The target was an RNA 2',3'-cyclic phosphodiesterase from Bacillaceae, or one domain of it: MTVKQQTHYFIGIKVPDEMITEIEKRQKGLITQFPFQRWVHPLDYHITLAFLGGIPIEKLRALQQLLEENIKGSSDFLLHINHLGVFGNHEKPRIFWAGLEEDMQLNKLRDKVYEICLSLEFTIDSRPFHPHITLARKWEGDKSFSPNLLDNNSFTINPSNMKVDSIQLFQTHLNQEPKYEVITSYTFADNH

The starting binder was a 63-residue minibinder: KMSKEEVKAEVEMFEDYAEENLPEEDSEDPDVLISAAKTKHIYEQMKKDLLEENDLTEEDVPF

In silico complex, binder last:
Amino acid sequence: MTVKQQTHYFIGIKVPDEMITEIEKRQKGLITQFPFQRWVHPLDYHITLAFLGGIPIEKLRALQQLLEENIKGSSDFLLHINHLGVFGNHEKPRIFWAGLEEDMQLNKLRDKVYEICLSLEFTIDSRPFHPHITLARKWEGDKSFSPNLLDNNSFTINPSNMKVDSIQLFQTHLNQEPKYEVITSYTFADNH
Amino acid sequence: KMSKEEVKAEVEMFEDYAEENLPEEDSEDPDVLISAAKTKHIYEQMKKDLLEENDLTEEDVPF
């Protein structure tokens, strides 16, 4: 009996190419001070809106249609990338990330994505939304993580503003690097 | 047929997602704690299902 390989999808915002270069430059300075096991490939930088997991083909088609119909006509906006943070155990954090200034339009966009996902009966993460750009995973430092490492390393890039004018459906390819393939981009622009 | 290495990579992805978007430790808001517990349960069940589908146990995928 053959078990089919699972392919996983998520909806997110790809970091634009011009900003990838600036984040990568800053990340190189961070790697020596933050001994994390796995650093994210620059072409994989993104903001996750919804993790979807494996999707049957009929459900995937329905998702793509609803995204196409409901994302068009949204207003574009700017995000400001302005700090660093961690998630997970405070002594050995699992996730190291670049943080965003709070933005109500991003929250509304995520709410719209969640409404679509729930209408199709996806099982989705019910935790509060904390948007971020993951830089690295799994602390491996000999000493426990200290919050002072964050205070001593302001995250300043120029430009620090990221225009959001689309969202993407991504497919994860765990055997590749970069691992996230953009399947479809849903542009906010009204193409009337 | 997934290889043991492919299963390990997928389990690692599930555990990464379980840790993404976590509330701060020591939240006193019961709704935040309940939501975090539901999420952990979902990812643990996905891990168990994947291991069973491939005739593996948790010993085969140490973190």
């Amino acid at each position: 009996m053959t078990v089919k390989q699972q392919t996983h999808y998520f909806i997110g915002i790809k970091v634009p190419d011009e900003m990838i270069t600036e984040i990568e430059k800053r990340q190189k300075g961070l790697i020596t001070q933050f001994p994390f096991q796995r650093w994210v490939h620059p072409l994989d930088y993104h903001i996750t809106l919804a993790f979807l997991g494996g999707i049957p083909i009929e459900k995937l088609r329905a998702l793509q249609q609803l995204l196409e119909e409901n994302i068009k006509g949204s207003s574009d906006f700017l995000l400001h990338i302005n700090h660093l943070g961690v998630f997970g155990n405070h002594e050995k954090p699992r996730i190291f990330w670049a943080g965003l200034e709070e933005d109500m339009q991003l929250n509304k966009l995520r709410d719209k994505v969640y409404e679509i996902c729930l209408s199709l009966e996806f099982t989705i993460d019910s935790r509060p939304f904390h948007p971020h750009i993951t830089l690295a995973r799994k602390w491996e430092g000999d000493k426990s993580f200290s919050p002072n490492l964050l205070d001593n390393n302001s995250f300043t890039i120029n430009p620090s503003n990221m225009k959001v004018d689309s969202i993407q459906l991504f497919q994860t390819h765990l055997n590749q690097e970069p691992k996230y393939e953009v399947i479809t981009s849903y542009t906010f622009a009204d193409n009337h | 047929k997934m290889s043991k290495e492919e299963v390990k990579a997928e389990v690692e992805m599930f555990e990464d997602y379980a840790e993404e978007n976590l509330p701060e430790e020591d939240s006193e808001d019961p709704d935040v704690l309940i939501s975090a517990a539901k999420t952990k349960h979902i990812y643990e069940q996905m891990k168990k299902d994947l291991l069973e589908e491939n005739d593996l146990t948790e010993e085969d995928v140490p973190f």

The binder's first helix lay across the target's H8, F51 and L174 and presented acidic side chains to its R38, R94 and R137. The second helix met the target loop around T123 to R127. All structures and outcomes here were computed, and none was measured in an assay. Throughout, a letter with a number denotes a target residue, while binder residues are given by position.

The first trial swapped Y to Q at position 17 and E to D at position 19, both in the first helix. The tyrosine had touched F51 and R127, and the glutamate R94. The pair was predicted to boost binding and became the incumbent, the design to beat. Glutamine kept the tyrosine's partners, while aspartate touched I95 and took over a salt bridge with R94 from position 16. The shorter acid may have suited that arginine, though neither swap was tested alone.

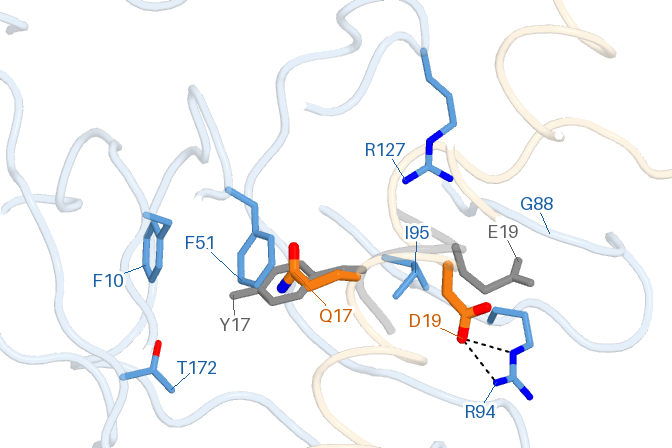
Positions 17 (Y to Q) and 19 (E to D), with old side chains gray, new ones orange, and target residues, including F51, R94, I95 and R127, blue. Throughout, dashed lines are the polar contacts of just the one model drawn; only those that persist from model to model count as bonds in the text.

The second trial swapped E to Q at position 12, where glutamate had formed a salt bridge with R38. The variant was superior by the score and was kept. Glutamine still lay against R38, and position 21 gained a hydrogen bond to H130. Since the aspartate at position 16 also paired with R38, a second charge may have been unnecessary.

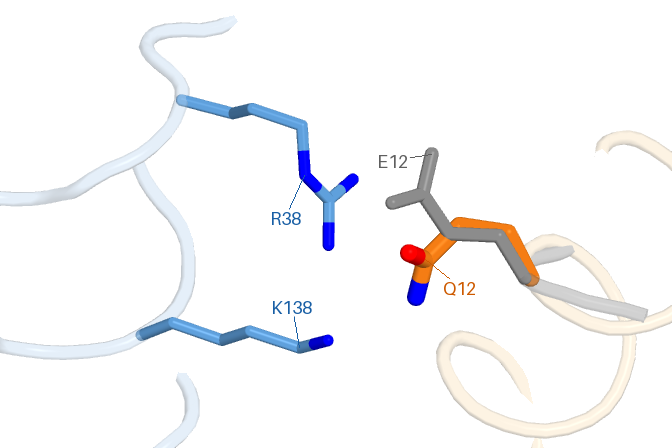
E to Q at position 12, beside target R38 and K138.

In the third trial, E to Y at position 6, previously without a steady contact, accompanied Q to E at position 12, against R38. Predicted binding diminished sharply. Tyrosine reached Q5, Q6, L174 and N175, and the R38 salt bridge returned, but position 21 lost its hold on R127 and P128. The reversal agreed with the preceding trial, although tyrosine could have shared the blame.

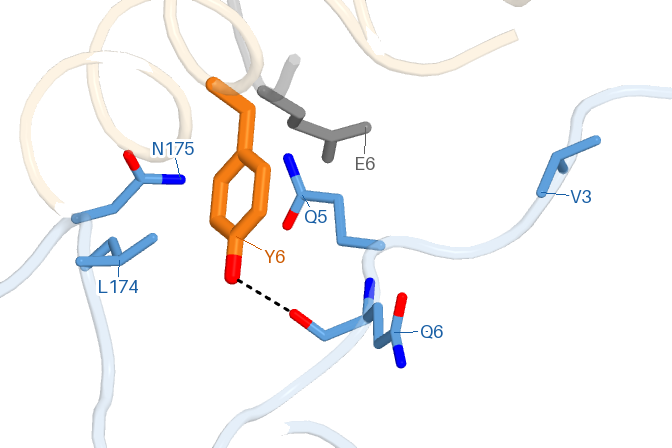
E to Y at position 6, near target Q5, Q6, L174 and N175.

The fourth trial swapped M to N at position 13, which had nestled among H8, F51 and L174, and D to W at position 19, the partner of R94 and I95. This design was far inferior by the score. Asparagine hydrogen-bonded to H8 but lost F51, and tryptophan added G88 but could form no salt bridge. Either loss could have been costly.

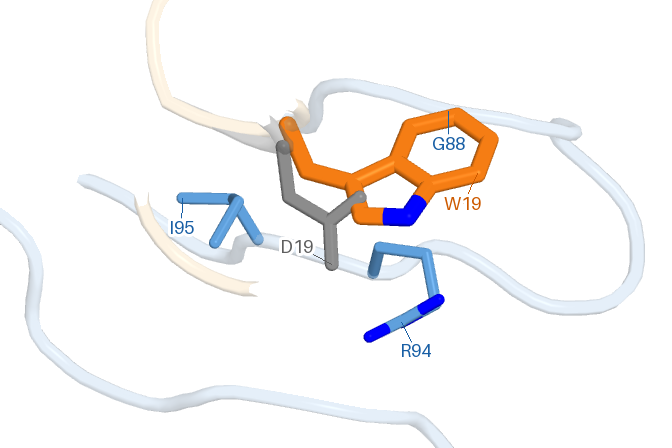
D to W at position 19, with target G88, R94 and I95.

The fifth trial swapped E to M at position 10, where glutamate had hydrogen-bonded to H8. The swap was predicted to diminish binding. Methionine touched Q6, H8 and L174, but the wider packing apparently did not repay the lost hydrogen bond.

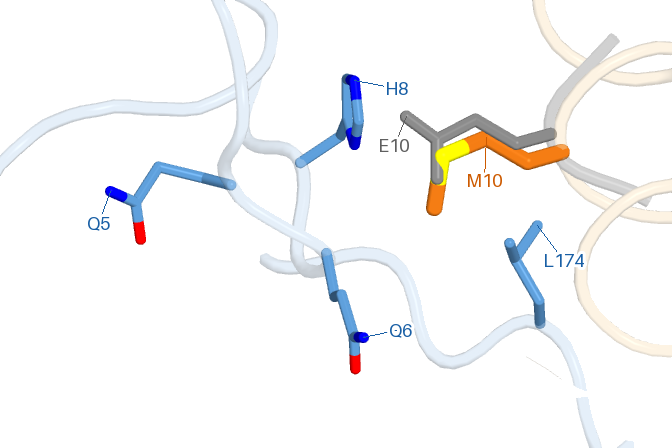
E to M at position 10, among target Q5, Q6, H8 and L174.

The sixth trial combined E to N at position 6, F to H at 14, V to N at 32 and S to H at 35. The glutamate had lacked a steady partner, phenylalanine had touched H8, valine had grazed P128, and serine had rested on S126 and R127. By the score, the combination was inferior. Position 6 gained a hydrogen bond to N175, position 14 lost H8, and position 35 traded S126 for P128. No single cause could be separated.

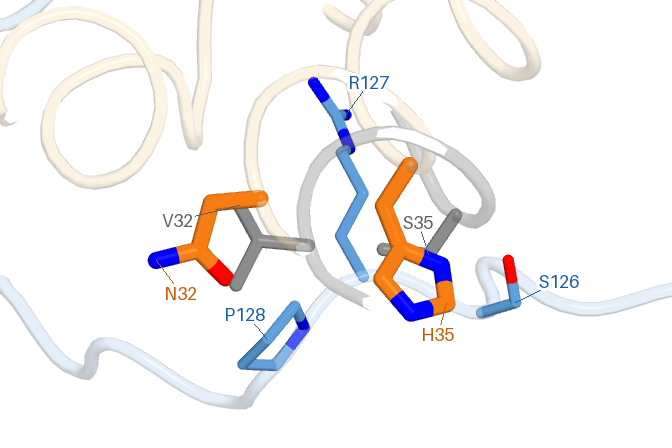
V to N at position 32 and S to H at 35, beside target S126, R127 and P128.

The seventh trial swapped E to A at position 5 and K to A at 40, both without steady contacts, E to P at 25, a loop position skimming N89 and H90, and I to R at 42, against T123. Together they were predicted to boost binding, and all were carried forward. Proline settled against H90 and may have stiffened the loop. Arginine kept T123 and hydrogen-bonded to its backbone, while the alanines made no steady contact.

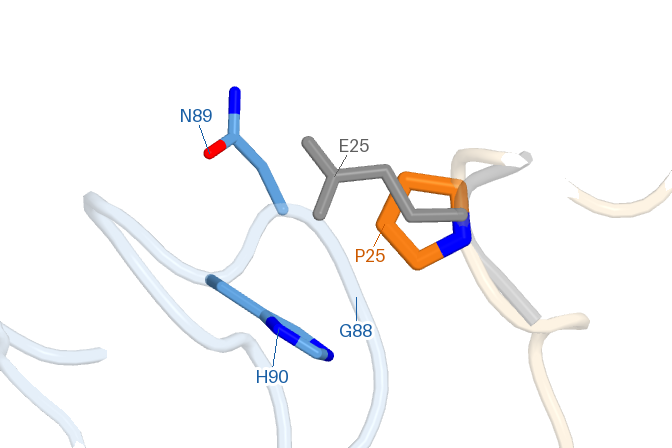
E to P at position 25, near target G88, N89 and H90.

The eighth trial swapped D to E at position 19, P to Y at 25 and R to S at 42, whose partners had been R94 and I95, H90, and T123, respectively. The result was far inferior by the score. Glutamate and tyrosine preserved their positions' contacts, but serine lost T123, and position 21 lost two hydrogen bonds. Serine was plausibly too short, though the other swaps may have contributed.

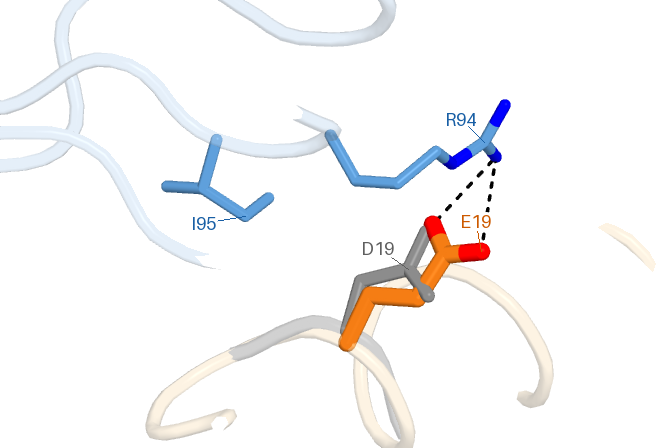
D to E at position 19, with target R94 and I95.

The ninth trial swapped E to K at position 10, the hydrogen-bonding partner of H8, and D to F at 19, the salt-bridge partner of R94. A large drop in binding was predicted. Lysine still bonded to H8, whereas phenylalanine retained only packing against R94 and I95. Both swaps removed negative charge, probably a poor match for this arginine-rich site.

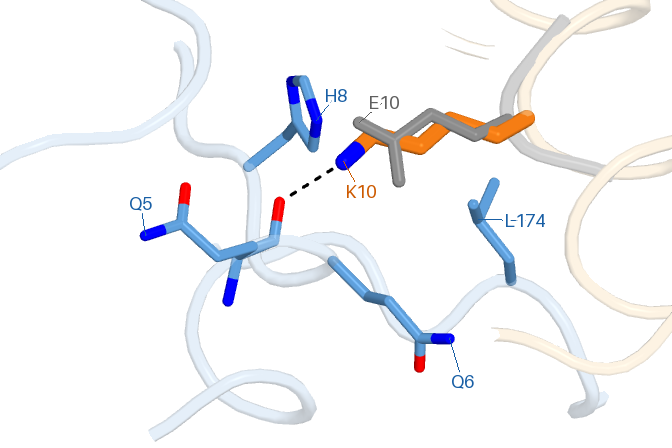
E to K at position 10, among target Q5, Q6, H8 and L174.

The tenth trial swapped K to N at position 48, a second-helix position with no steady target contact. It proved superior by the score and became the incumbent. Asparagine made no contact either, but the binder's loop shifted. A backbone bond to R127 appeared at position 22 as those at 17 and 18 disappeared, position 23 bonded to G88, and position 24 met F87. How a distant swap caused this was unclear.

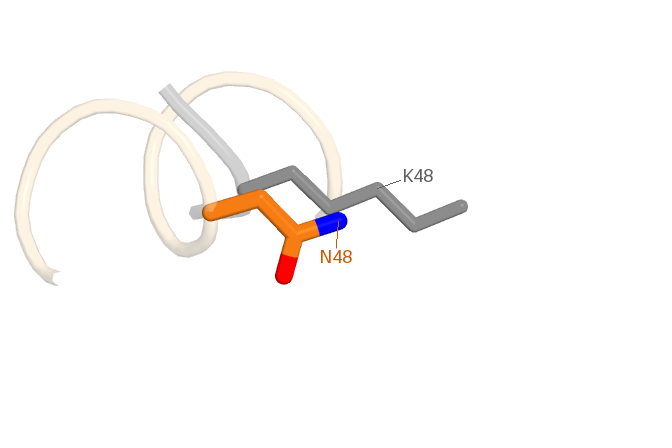
K to N at position 48, with no target residue close enough to draw.

The eleventh trial swapped Q to E at position 17, D to Y at 19, N to D at 21 and R to K at 42. The old residues had touched F51, R94 and I95, D125 and R127, and T123, respectively. Predicted binding diminished greatly, and the binder could not be placed reliably. Losing the R94 salt bridge and adding acids near D125 were possible causes.

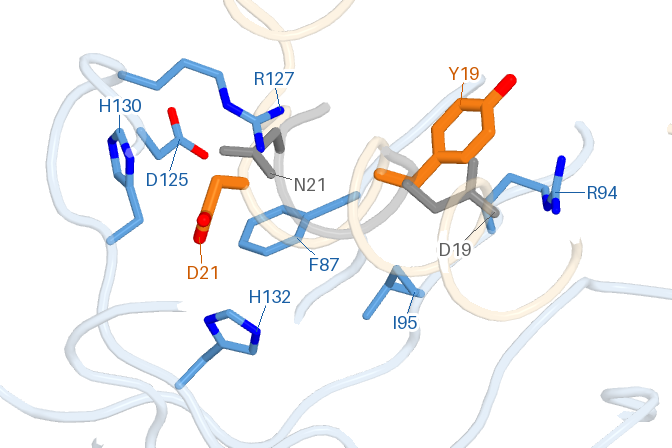
D to Y at position 19 and N to D at 21, with target residues including R94, I95, D125 and R127.

The twelfth trial swapped F to Y at position 14, which had brushed H8, T to A at 39, which had hydrogen-bonded to D125, and E to A at 53, which had no steady partner. The set was predicted to boost binding and was retained. Tyrosine remained marginal and position 53 stayed free. Position 39 gave up its bond, but the glutamine at 17 now bonded to D125, perhaps because alanine left room.

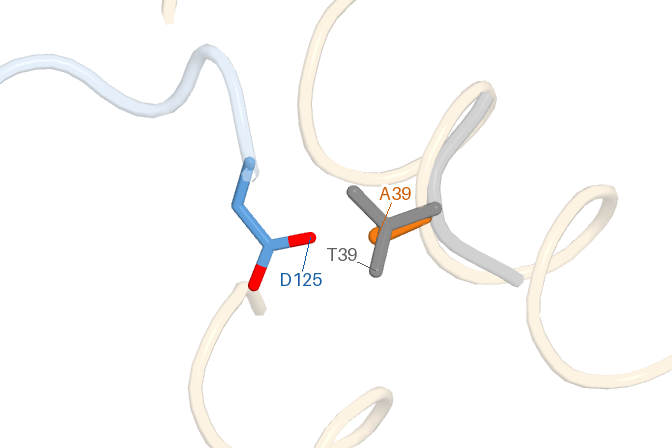
T to A at position 39, beside target D125.

The thirteenth trial swapped D to E at position 16, D to P at 26, V to I at 32 and Y to K at 43. These positions had engaged R38 and R137, H90, P128, and F51 and D125, respectively. The variant was far inferior by the score and yielded no dependable model of the complex. With several anchors altered at once, the cause remained unresolved.

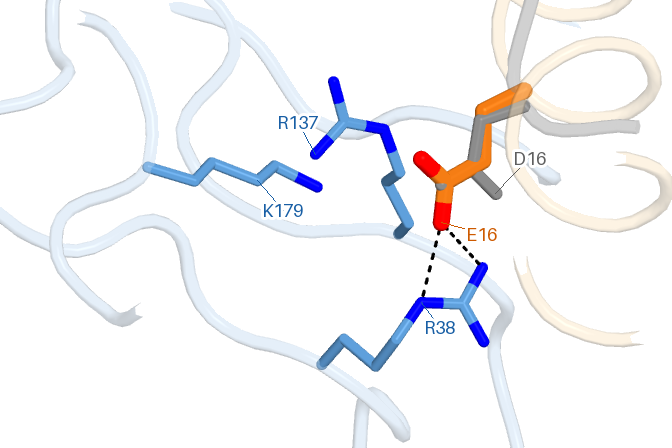
D to E at position 16, near target R38, R137 and K179.

The fourteenth trial swapped A to L at position 9, against L174. Predicted binding was essentially unchanged, so the incumbent stayed. Leucine additionally reached N175, suggesting that this edge had room for bulk but gained little from it.

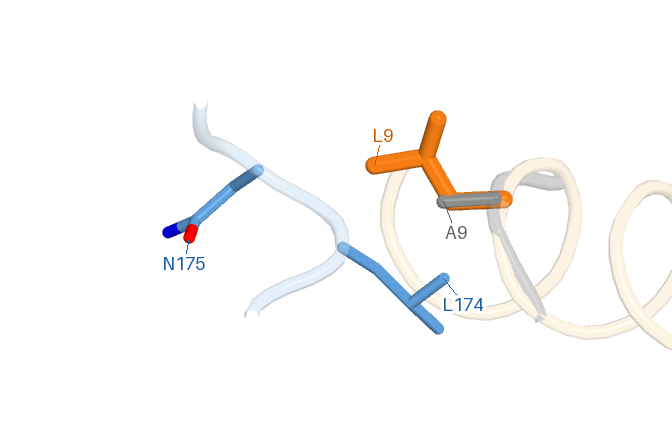
A to L at position 9, beside target L174 and N175.

The fifteenth trial swapped R to T at position 42, where arginine had bonded to the T123 backbone and by now formed a salt bridge with D125. This swap alone was predicted to diminish binding greatly. Threonine made no steady contact, and positions 17 and 21 lost their bonds to D125. Arginine's reach and charge probably helped organize this polar cluster.

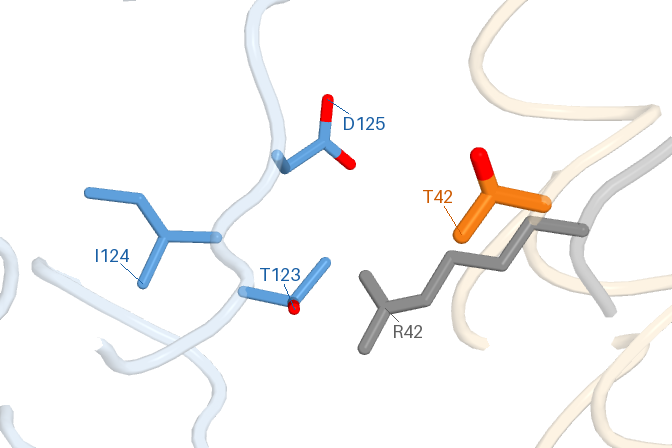
R to T at position 42, with target T123, I124 and D125.

The best design came from the twelfth trial. It was far superior to the start by the score and had a confidently predicted interface: KMSKAEVKAEVQMYEDQADENLPEPDSEDPDVLISAAKAAHRYEQMKNDLLEANDLTEEDVPF

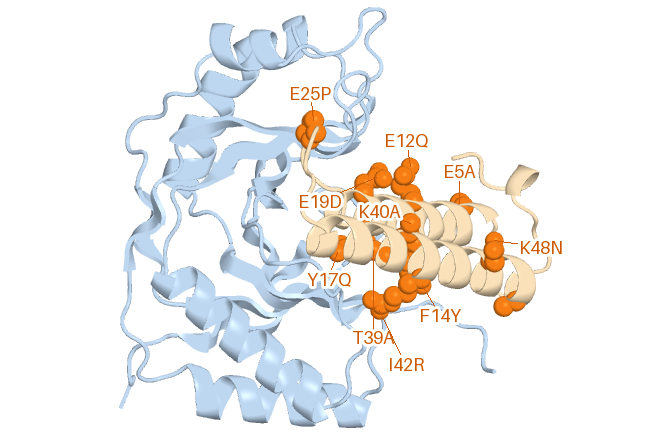
The final complex, with the target pale blue, the binder pale orange, and side chains differing from the start as orange spheres.

The predictions favored acids at positions 16, 19 and 20 facing the target's R38, R94 and R137, with neutral glutamine at 12. Aspartate was preferred at 19, although every alternative came with other swaps. Single swaps supported glutamate over methionine at 10 for H8, arginine over threonine at 42 for T123 and D125, and asparagine over lysine at 48. The best model also placed methionine at 13 against H8, F51 and L174, hydrogen-bond donors at 17, 21 and 43 around D125, and a loop with proline at 25 along the target's V86 to H90. The predictions disfavored short side chains at 42 and designs with aromatics at 19, and extra packing at 9 or 10 brought no computed benefit.